# Substitutions in a minibinder against a short-chain dehydrogenase

The target was a short-chain dehydrogenase from Cyanophyceae.

Target sequence: MRLSNKAVVVVGGSSGIGLAVAKQAHSEGANVVILGRSSTKLEQAKSLIGENVKAIATDVMDELAIKQAFVEIGTFDHLFISAQDASTAPLLEITMEQLRPTLDSKIWGAFHVVKHSVSQIRPNGSIVFISGLAGRRGYSGLAVAGAANAGIEAVARNLAVELAPIRVNTVCAGVIDTDMLDRVFGDRRGEVVKAIADKLPVKRIGKPEEIADAVLFLMGNGFMTGATLLVDGGDALV

Starting binder: SEKEKMTKKLLKGAEKAKFDLTKQEAENFAQVILEDEDLLDYYKLFASDDDKNSYYAFERLFSILLFSQ

Modelled complex:
Amino acid sequence: MRLSNKAVVVVGGSSGIGLAVAKQAHSEGANVVILGRSSTKLEQAKSLIGENVKAIATDVMDELAIKQAFVEIGTFDHLFISAQDASTAPLLEITMEQLRPTLDSKIWGAFHVVKHSVSQIRPNGSIVFISGLAGRRGYSGLAVAGAANAGIEAVARNLAVELAPIRVNTVCAGVIDTDMLDRVFGDRRGEVVKAIADKLPVKRIGKPEEIADAVLFLMGNGFMTGATLLVDGGDALV
Amino acid sequence: SEKEKMTKKLLKGAEKAKFDLTKQEAENFAQVILEDEDLLDYYKLFASDDDKNSYYAFERLFSILLFSQ
């Protein structure tokens, strides 16, 4: 198994792409630790991932809590950070209070995690961030989200040099099918996603497992650092 | 109820966004938001009564469903 005897820490591991990464890492033999804000979602996630999964309730915005969480975790091999906050509205229509949480969580939250964990990453270990297409293309209403997504990619490139030999990479994800889509739309889910899917070269939206596969690839490839892998079904080209 | 108020706001936001959202789907969406502290925090940033915030609340939360941002 690709991650046998490896410890993998997933920030934002109780739902979405983070949960998919945690599940895939566990199935590949890793000892998995998940972090998230909700104890209830973390307990549900533990049952979905499998046996011997550790969960720690914490908020990336609480630097002391993050420090304490990593004291409890100890040494480990790979870190995935998927904490997400994004504001969408035209810049002239949104208050600074509405804007600020996106950068706070995506950028400063990531800094809290890295600053208090990097000394505990074993040799040949790595960090993987997640970003999105708002950092690569112009979208009305996404100036702050775009800054956060482009910013985290830049953070990864600079940290790849600064923290060497620890490797630091990013996955830029496109449109991904989620459990929430099923819960909201049910049988109509296919109709809702069809317009998006028809525009993509691959003619479908992605699965969380496909993003997780790219994340684990970056964890395991010792020659990749400072890279951003675009996993978007061709969305950036159309 | 809080769910009913949120359902109405999501339907209003979807109408402004020209997205076909049924009442049942808006109720399901409201339930998902109420169960998730992160989504509820985002909803509250845009929860004022004006039409613009209804539109932005819907757009923001819908984009999170897709991880497209």

All structures and outcomes here were predicted by computation, not measured.

## Step 1: Arg60Asn, Gln69Phe

The binder received asparagine in place of Arg60, which lay along target Ala86 to Thr88, and phenylalanine in place of terminal Gln69, whose backbone hydrogen-bonded to target Asn149. Predicted binding improved, and this design became the reference, the basis for further substitutions. Asn60 hydrogen-bonded to target Ser87 and Thr88, while Phe69 kept the backbone bond and packed against target Leu142. A compact polar group may suit that loop, though the added hydrophobic contact could equally explain the gain.

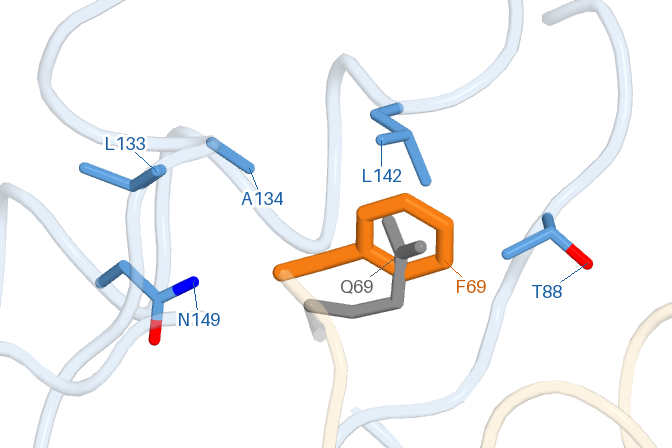
Phenylalanine in place of Gln69 near target Leu142 and Asn149, with the old side chain gray, the new orange and target residues blue. Here and below, any dashes link polar atoms that lie close in one sampled model; a bond that most other predictions lack is treated as absent in the text.

## Step 2: Asn60Arg, Ser63Gln, Leu65Ile

Arginine returned in place of Asn60, with glutamine in place of Ser63, which grazed target Thr88, and isoleucine in place of Leu65, which contacted target Met180, Leu181 and Val184. Predicted affinity fell. Arg60 lost the bond to target Ser87, Gln63 added little, and Ile65 reached only Met180 of those three. Poorer hydrophobic packing and weaker loop bonding may both have contributed.

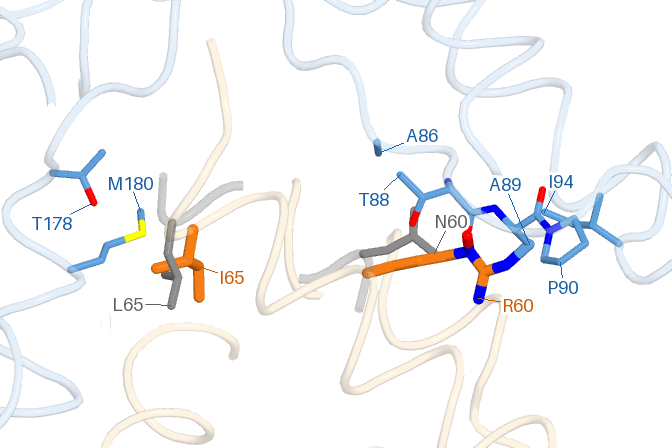
Binder Arg60 and Ile65 near target Thr88, Ala89 and Met180.

## Step 3: Leu45Arg, Leu66Ile

Arginine went in place of Leu45, beside target Gln98 and Pro101, and isoleucine in place of Leu66, against target Val175 and Leu181. Predicted binding was essentially unchanged, so the reference stayed. Arg45 formed a salt bridge with target Asp85, but Ile66 lost a backbone hydrogen bond to target Ile176, perhaps offsetting it.

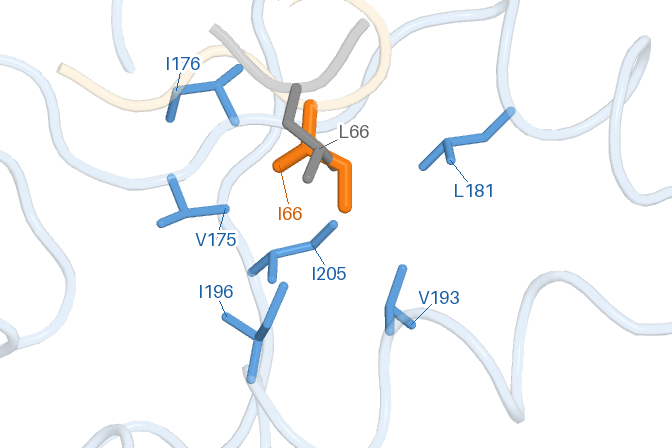
Isoleucine in place of Leu66 near target Val175, Ile176 and Leu181.

## Step 4: Leu39Met, Ile64Met, Ser68Gly

Methionines went in place of Leu39, which skimmed target Met180, and Ile64, which touched target Ala86, with glycine in place of Ser68, loosely beside target Val175. The result outperformed the reference in silico and replaced it. Met39 remained peripheral, Met64 additionally reached target Gln84, and Gly68 made a backbone hydrogen bond with target Ile17. Glycine's flexibility may have let the tail settle there, although its effect was not isolated.

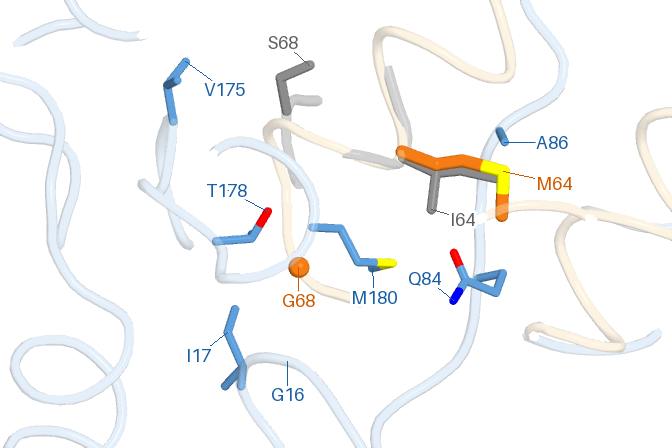
Binder Met64 and Gly68 near target Ile17, Gln84 and Ala86.

## Step 5: Phe46Leu, Leu65Tyr

The binder took leucine in place of Phe46, which rested on target Gln98, and tyrosine in place of Leu65, on the hydrophobic patch around target Leu181. This variant was expected to be a weaker binder. Both new residues made only glancing contact, and position 65 lost its backbone bond to target Thr178. With step 2, this suggested that the patch fits leucine better than a β-branched or aromatic side chain.

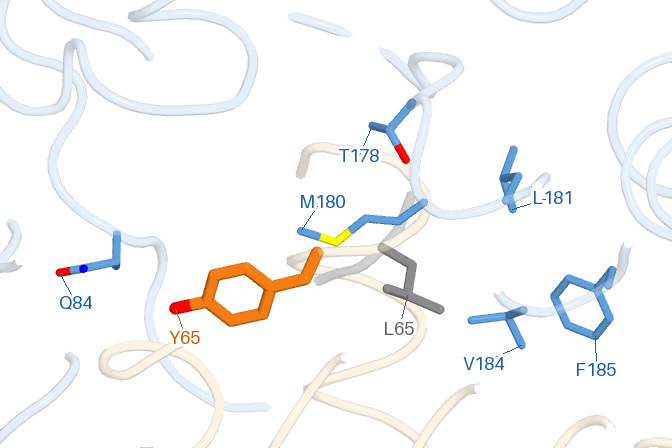
Tyrosine in place of Leu65 near target Thr178, Met180, Leu181 and Val184.

## Step 6: Asn28Asp, Asp41Leu, Leu45Tyr

Aspartate went in place of Asn28, a hydrogen-bond partner of target Val184's backbone; leucine in place of Asp41, which paired with target Arg37; and tyrosine in place of Leu45, beside target Pro101. Predicted binding was reduced. Tyr45 reached target Glu97, but the hydrogen bond and salt bridge disappeared. These losses plausibly mattered: aspartate lacks asparagine's donor group, and leucine has no charge to offer arginine.

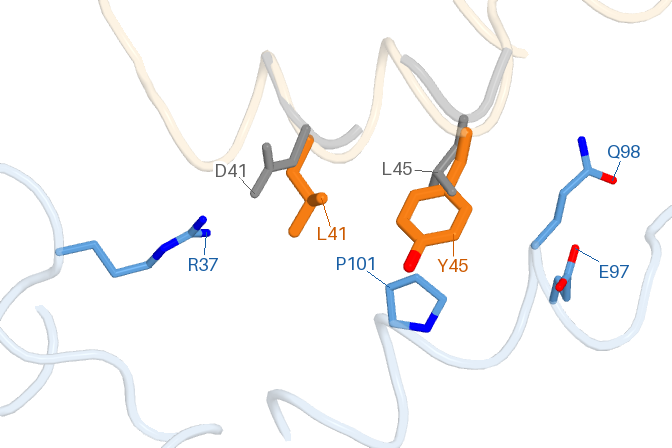
Binder Leu41 and Tyr45 near target Arg37, Glu97 and Pro101.

## Step 7: Glu25Gly, Asn28Gln, Val32Gln

The second helix received glycine in place of Glu25, which salt-bridged target Arg188, and glutamines in place of Asn28 and Val32, both against target Val184. Predicted affinity fell sharply. No binding arrangement could be modelled reliably, leaving the new contacts unknown. Removing a charge pair, loosening the helix with glycine and making a hydrophobic contact polar were all possible causes.

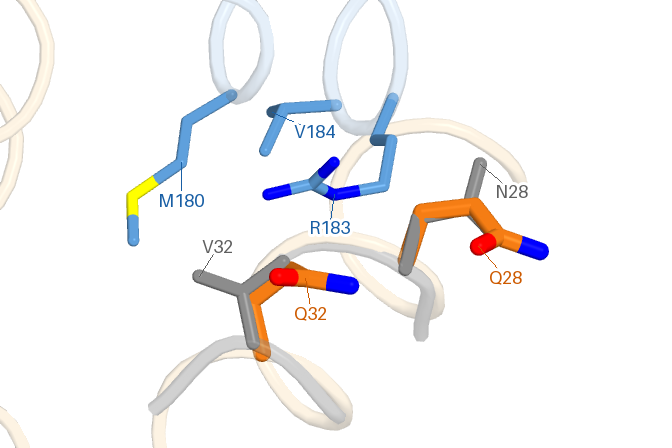
Glutamines in place of Asn28 and Val32, with target Met180, Arg183 and Val184.

## Step 8: Leu21Lys, Glu37Leu

Lysine went in place of Leu21, which lay against target Phe185, and leucine in place of Glu37, which paired with target Arg37. The combination was predicted to be very harmful, and the binder's placement again became uncertain. Lysine may have been a poor partner for the aromatic ring, and leucine could not preserve the charge pair.

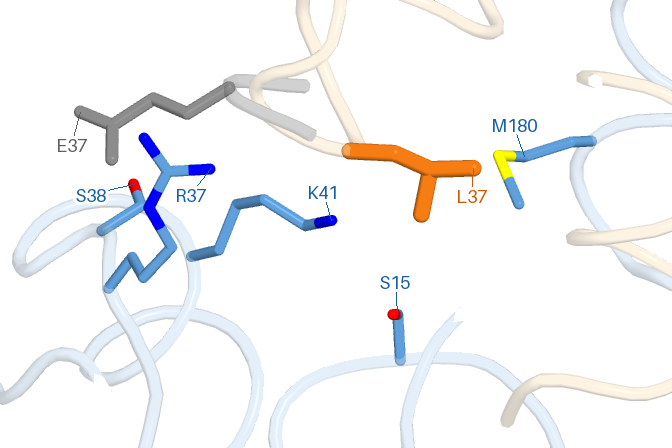
Leucine in place of Glu37 near target Arg37 and Ser38, with the variant superimposed on the earlier pose.

## Step 9: Glu35Ala, Tyr56Phe

The binder took alanine in place of Glu35, which salt-bridged target Arg183, and phenylalanine in place of Tyr56, which covered target Ala89, Pro90 and Glu93 and hydrogen-bonded to the last. The pair was predicted to be harmless but was not retained. Both polar interactions vanished while Phe56 preserved the packing, suggesting that neither was essential.

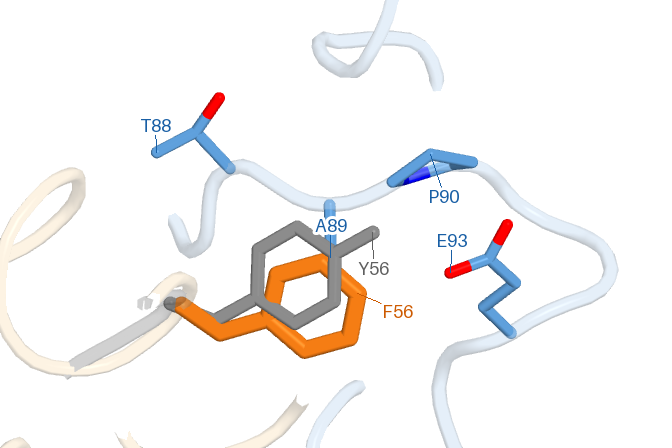
Phenylalanine in place of Tyr56 near target Ala89, Pro90 and Glu93.

## Step 10: Leu40Met, Tyr42Asn, Met64Ile

Methionine went in place of Leu40, which had no stable target contact, asparagine in place of Tyr42, and isoleucine in place of Met64; the latter two old residues touched target Ala86. Predicted affinity held roughly level, and the reference stood. Met40 stayed clear, Asn42 made only light contact, and Ile64 still met target Gln84. Packing on Ala86 from these positions therefore seemed dispensable.

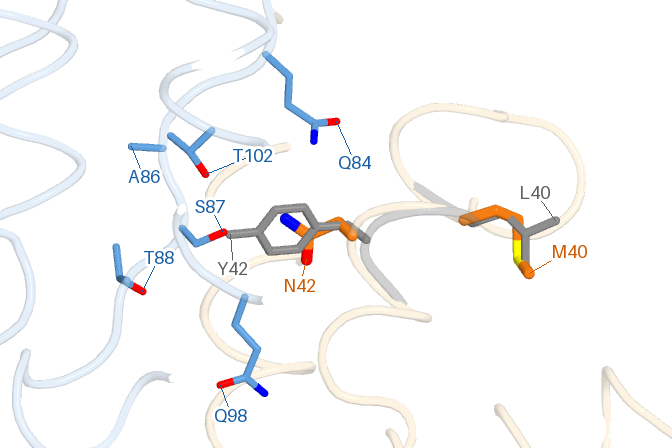
Binder Met40 and Asn42, with target Gln84, Ala86 and Ser87.

## Step 11: Phe19Tyr, Met39Lys

Tyrosine went in place of Phe19, which contacted target Phe185 and Val192, and lysine in place of Met39, near target Met180. This design underperformed in silico. Tyr19 lost the Val192 contact, and Lys39 made no lasting contact. A hydroxyl and a charge may each have been unwelcome beside these nonpolar residues.

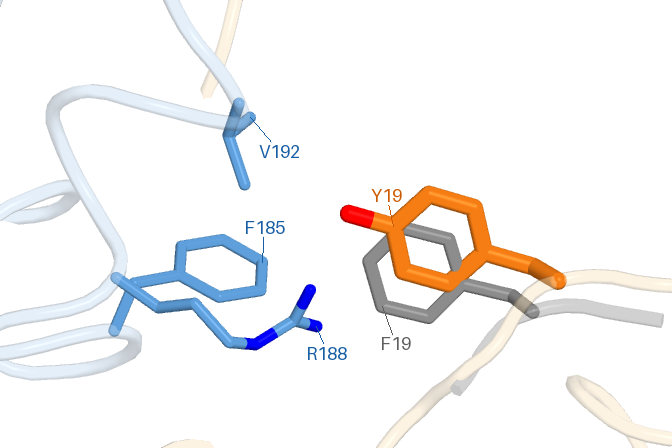
Tyrosine in place of Phe19 near target Phe185, Arg188 and Val192.

## Step 12: Leu21Trp, Asp38Ser, Phe67Val

The binder received tryptophan in place of Leu21, on target Phe185; serine in place of Asp38, which salt-bridged target Arg37; and valine in place of Phe67, against target Gly174 and Val175. Predicted binding was greatly reduced. Trp21 still met Phe185, Ser38 offered Arg37 only a hydrogen bond, and Val67 contacted target Ile17 and Ile176. The lost charge or tryptophan's bulk may have hurt, but the contacts did not explain so large a drop.

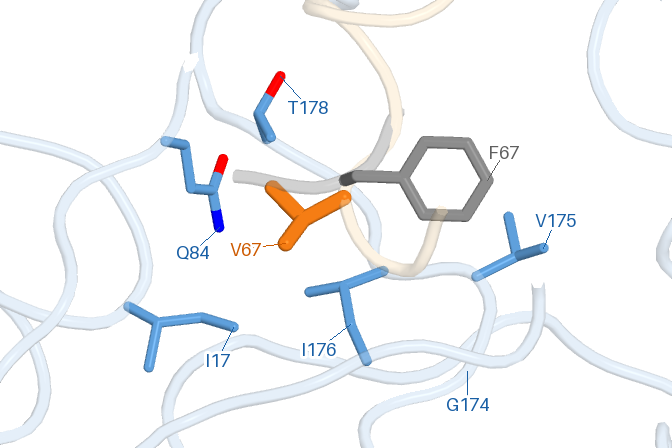
Valine in place of Phe67 near target Ile17, Val175 and Ile176.

## Step 13: Phe29Tyr, Glu35Arg

Tyrosine went in place of Phe29, against target Val184, and arginine in place of Glu35, the partner of target Arg183. The variant was expected to be a much weaker binder. Tyr29 kept its contact, whereas Arg35 made no persistent one. Since alanine at 35 had been tolerated, repulsion from Arg183 or a badly placed hydroxyl at 29 seemed likelier causes than the missing salt bridge.

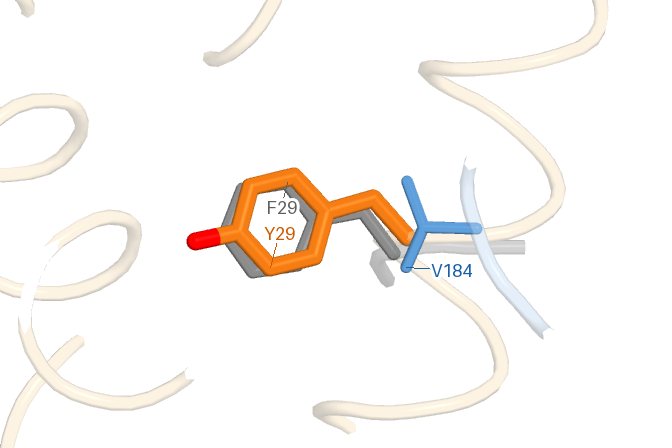
Tyrosine in place of Phe29 beside target Val184.

## Step 14: Glu37Asp, Phe67Ser

The binder took aspartate in place of Glu37, which paired with target Arg37, and serine in place of Phe67, against target Gly174 and Val175. Predicted affinity rose, making this the new reference. Asp37 touched Arg37 without a salt bridge, Ser67 only brushed target Ile17 and Ile176, and binder Met39 settled against target Met180. The contacts gave no clear explanation, though neither the old bridge nor the ring appeared necessary.

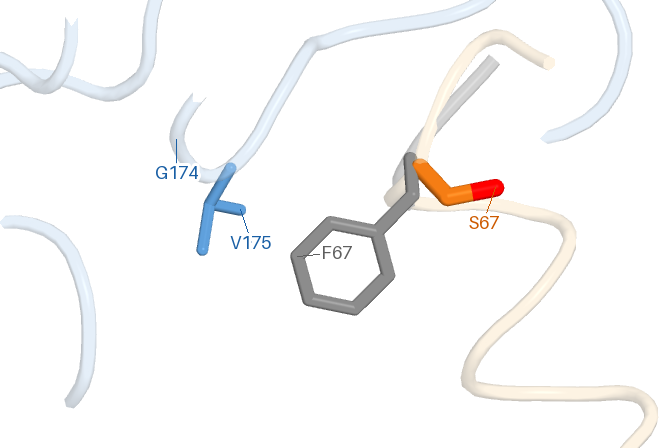
Serine in place of Phe67 near target Gly174 and Val175.

## Step 15: Met6Ile, Asp20Lys

Isoleucine went in place of Met6, which lacked lasting target contact, and lysine in place of Asp20, whose backbone hydrogen-bonded to target Arg188. Predicted binding was about the same, and neither was kept. Ile6 stayed off the interface and Lys20 preserved the bond, probably because a backbone interaction depends little on side-chain charge.

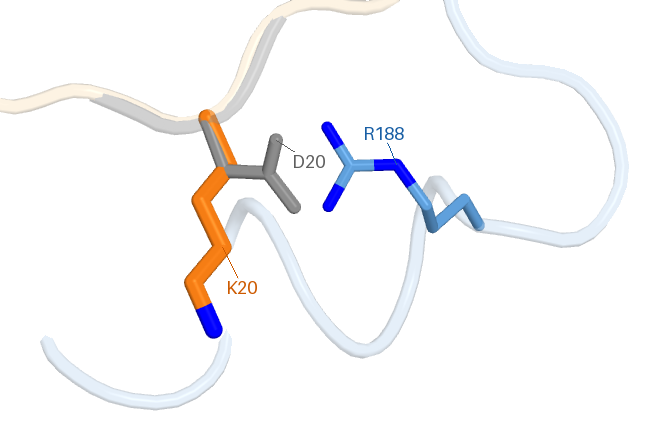
Lysine in place of Asp20 beside target Arg188.

## The resulting design and what the target favors

The best design came from step 14 and carried Asp37, Met39, Asn60, Met64, Ser67, Gly68 and Phe69. It was expected to be a much stronger binder than the start, with a confidently modelled interface.

Final binder: SEKEKMTKKLLKGAEKAKFDLTKQEAENFAQVILEDDDMLDYYKLFASDDDKNSYYAFENLFSMLLSGF

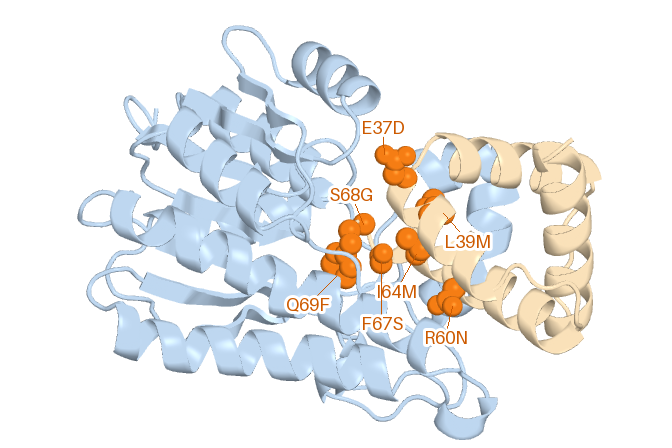
The final complex, with the target pale blue, the binder pale orange and side chains differing from the start as orange spheres.

Because substitutions came in groups, individual preferences remain inferences. The predictions favor covering the target's hydrophobic surface from Met180 to Val192 with binder Phe19, Leu21, Phe29, Val32, Phe62, Leu65 and Leu66. They also favor acidic residues at binder positions 38 and 41, facing target Arg37, and at 25, facing target Arg188. Asparagines suit binder positions 28 and 60, where they can bond to target backbone, and an aromatic ring at 56 covers target Pro90.

In the binder's tail, the predictions favor small residues at 67 and 68 followed by Phe69, which ended up against target Ile17, Gln84, Asp85 and Ile130. They argue against replacing Leu21 or Leu65, adding hydroxyls to Phe19 or Phe29, removing the charges at 25, 38 or 41, and putting positive charge at binder position 35 or 39.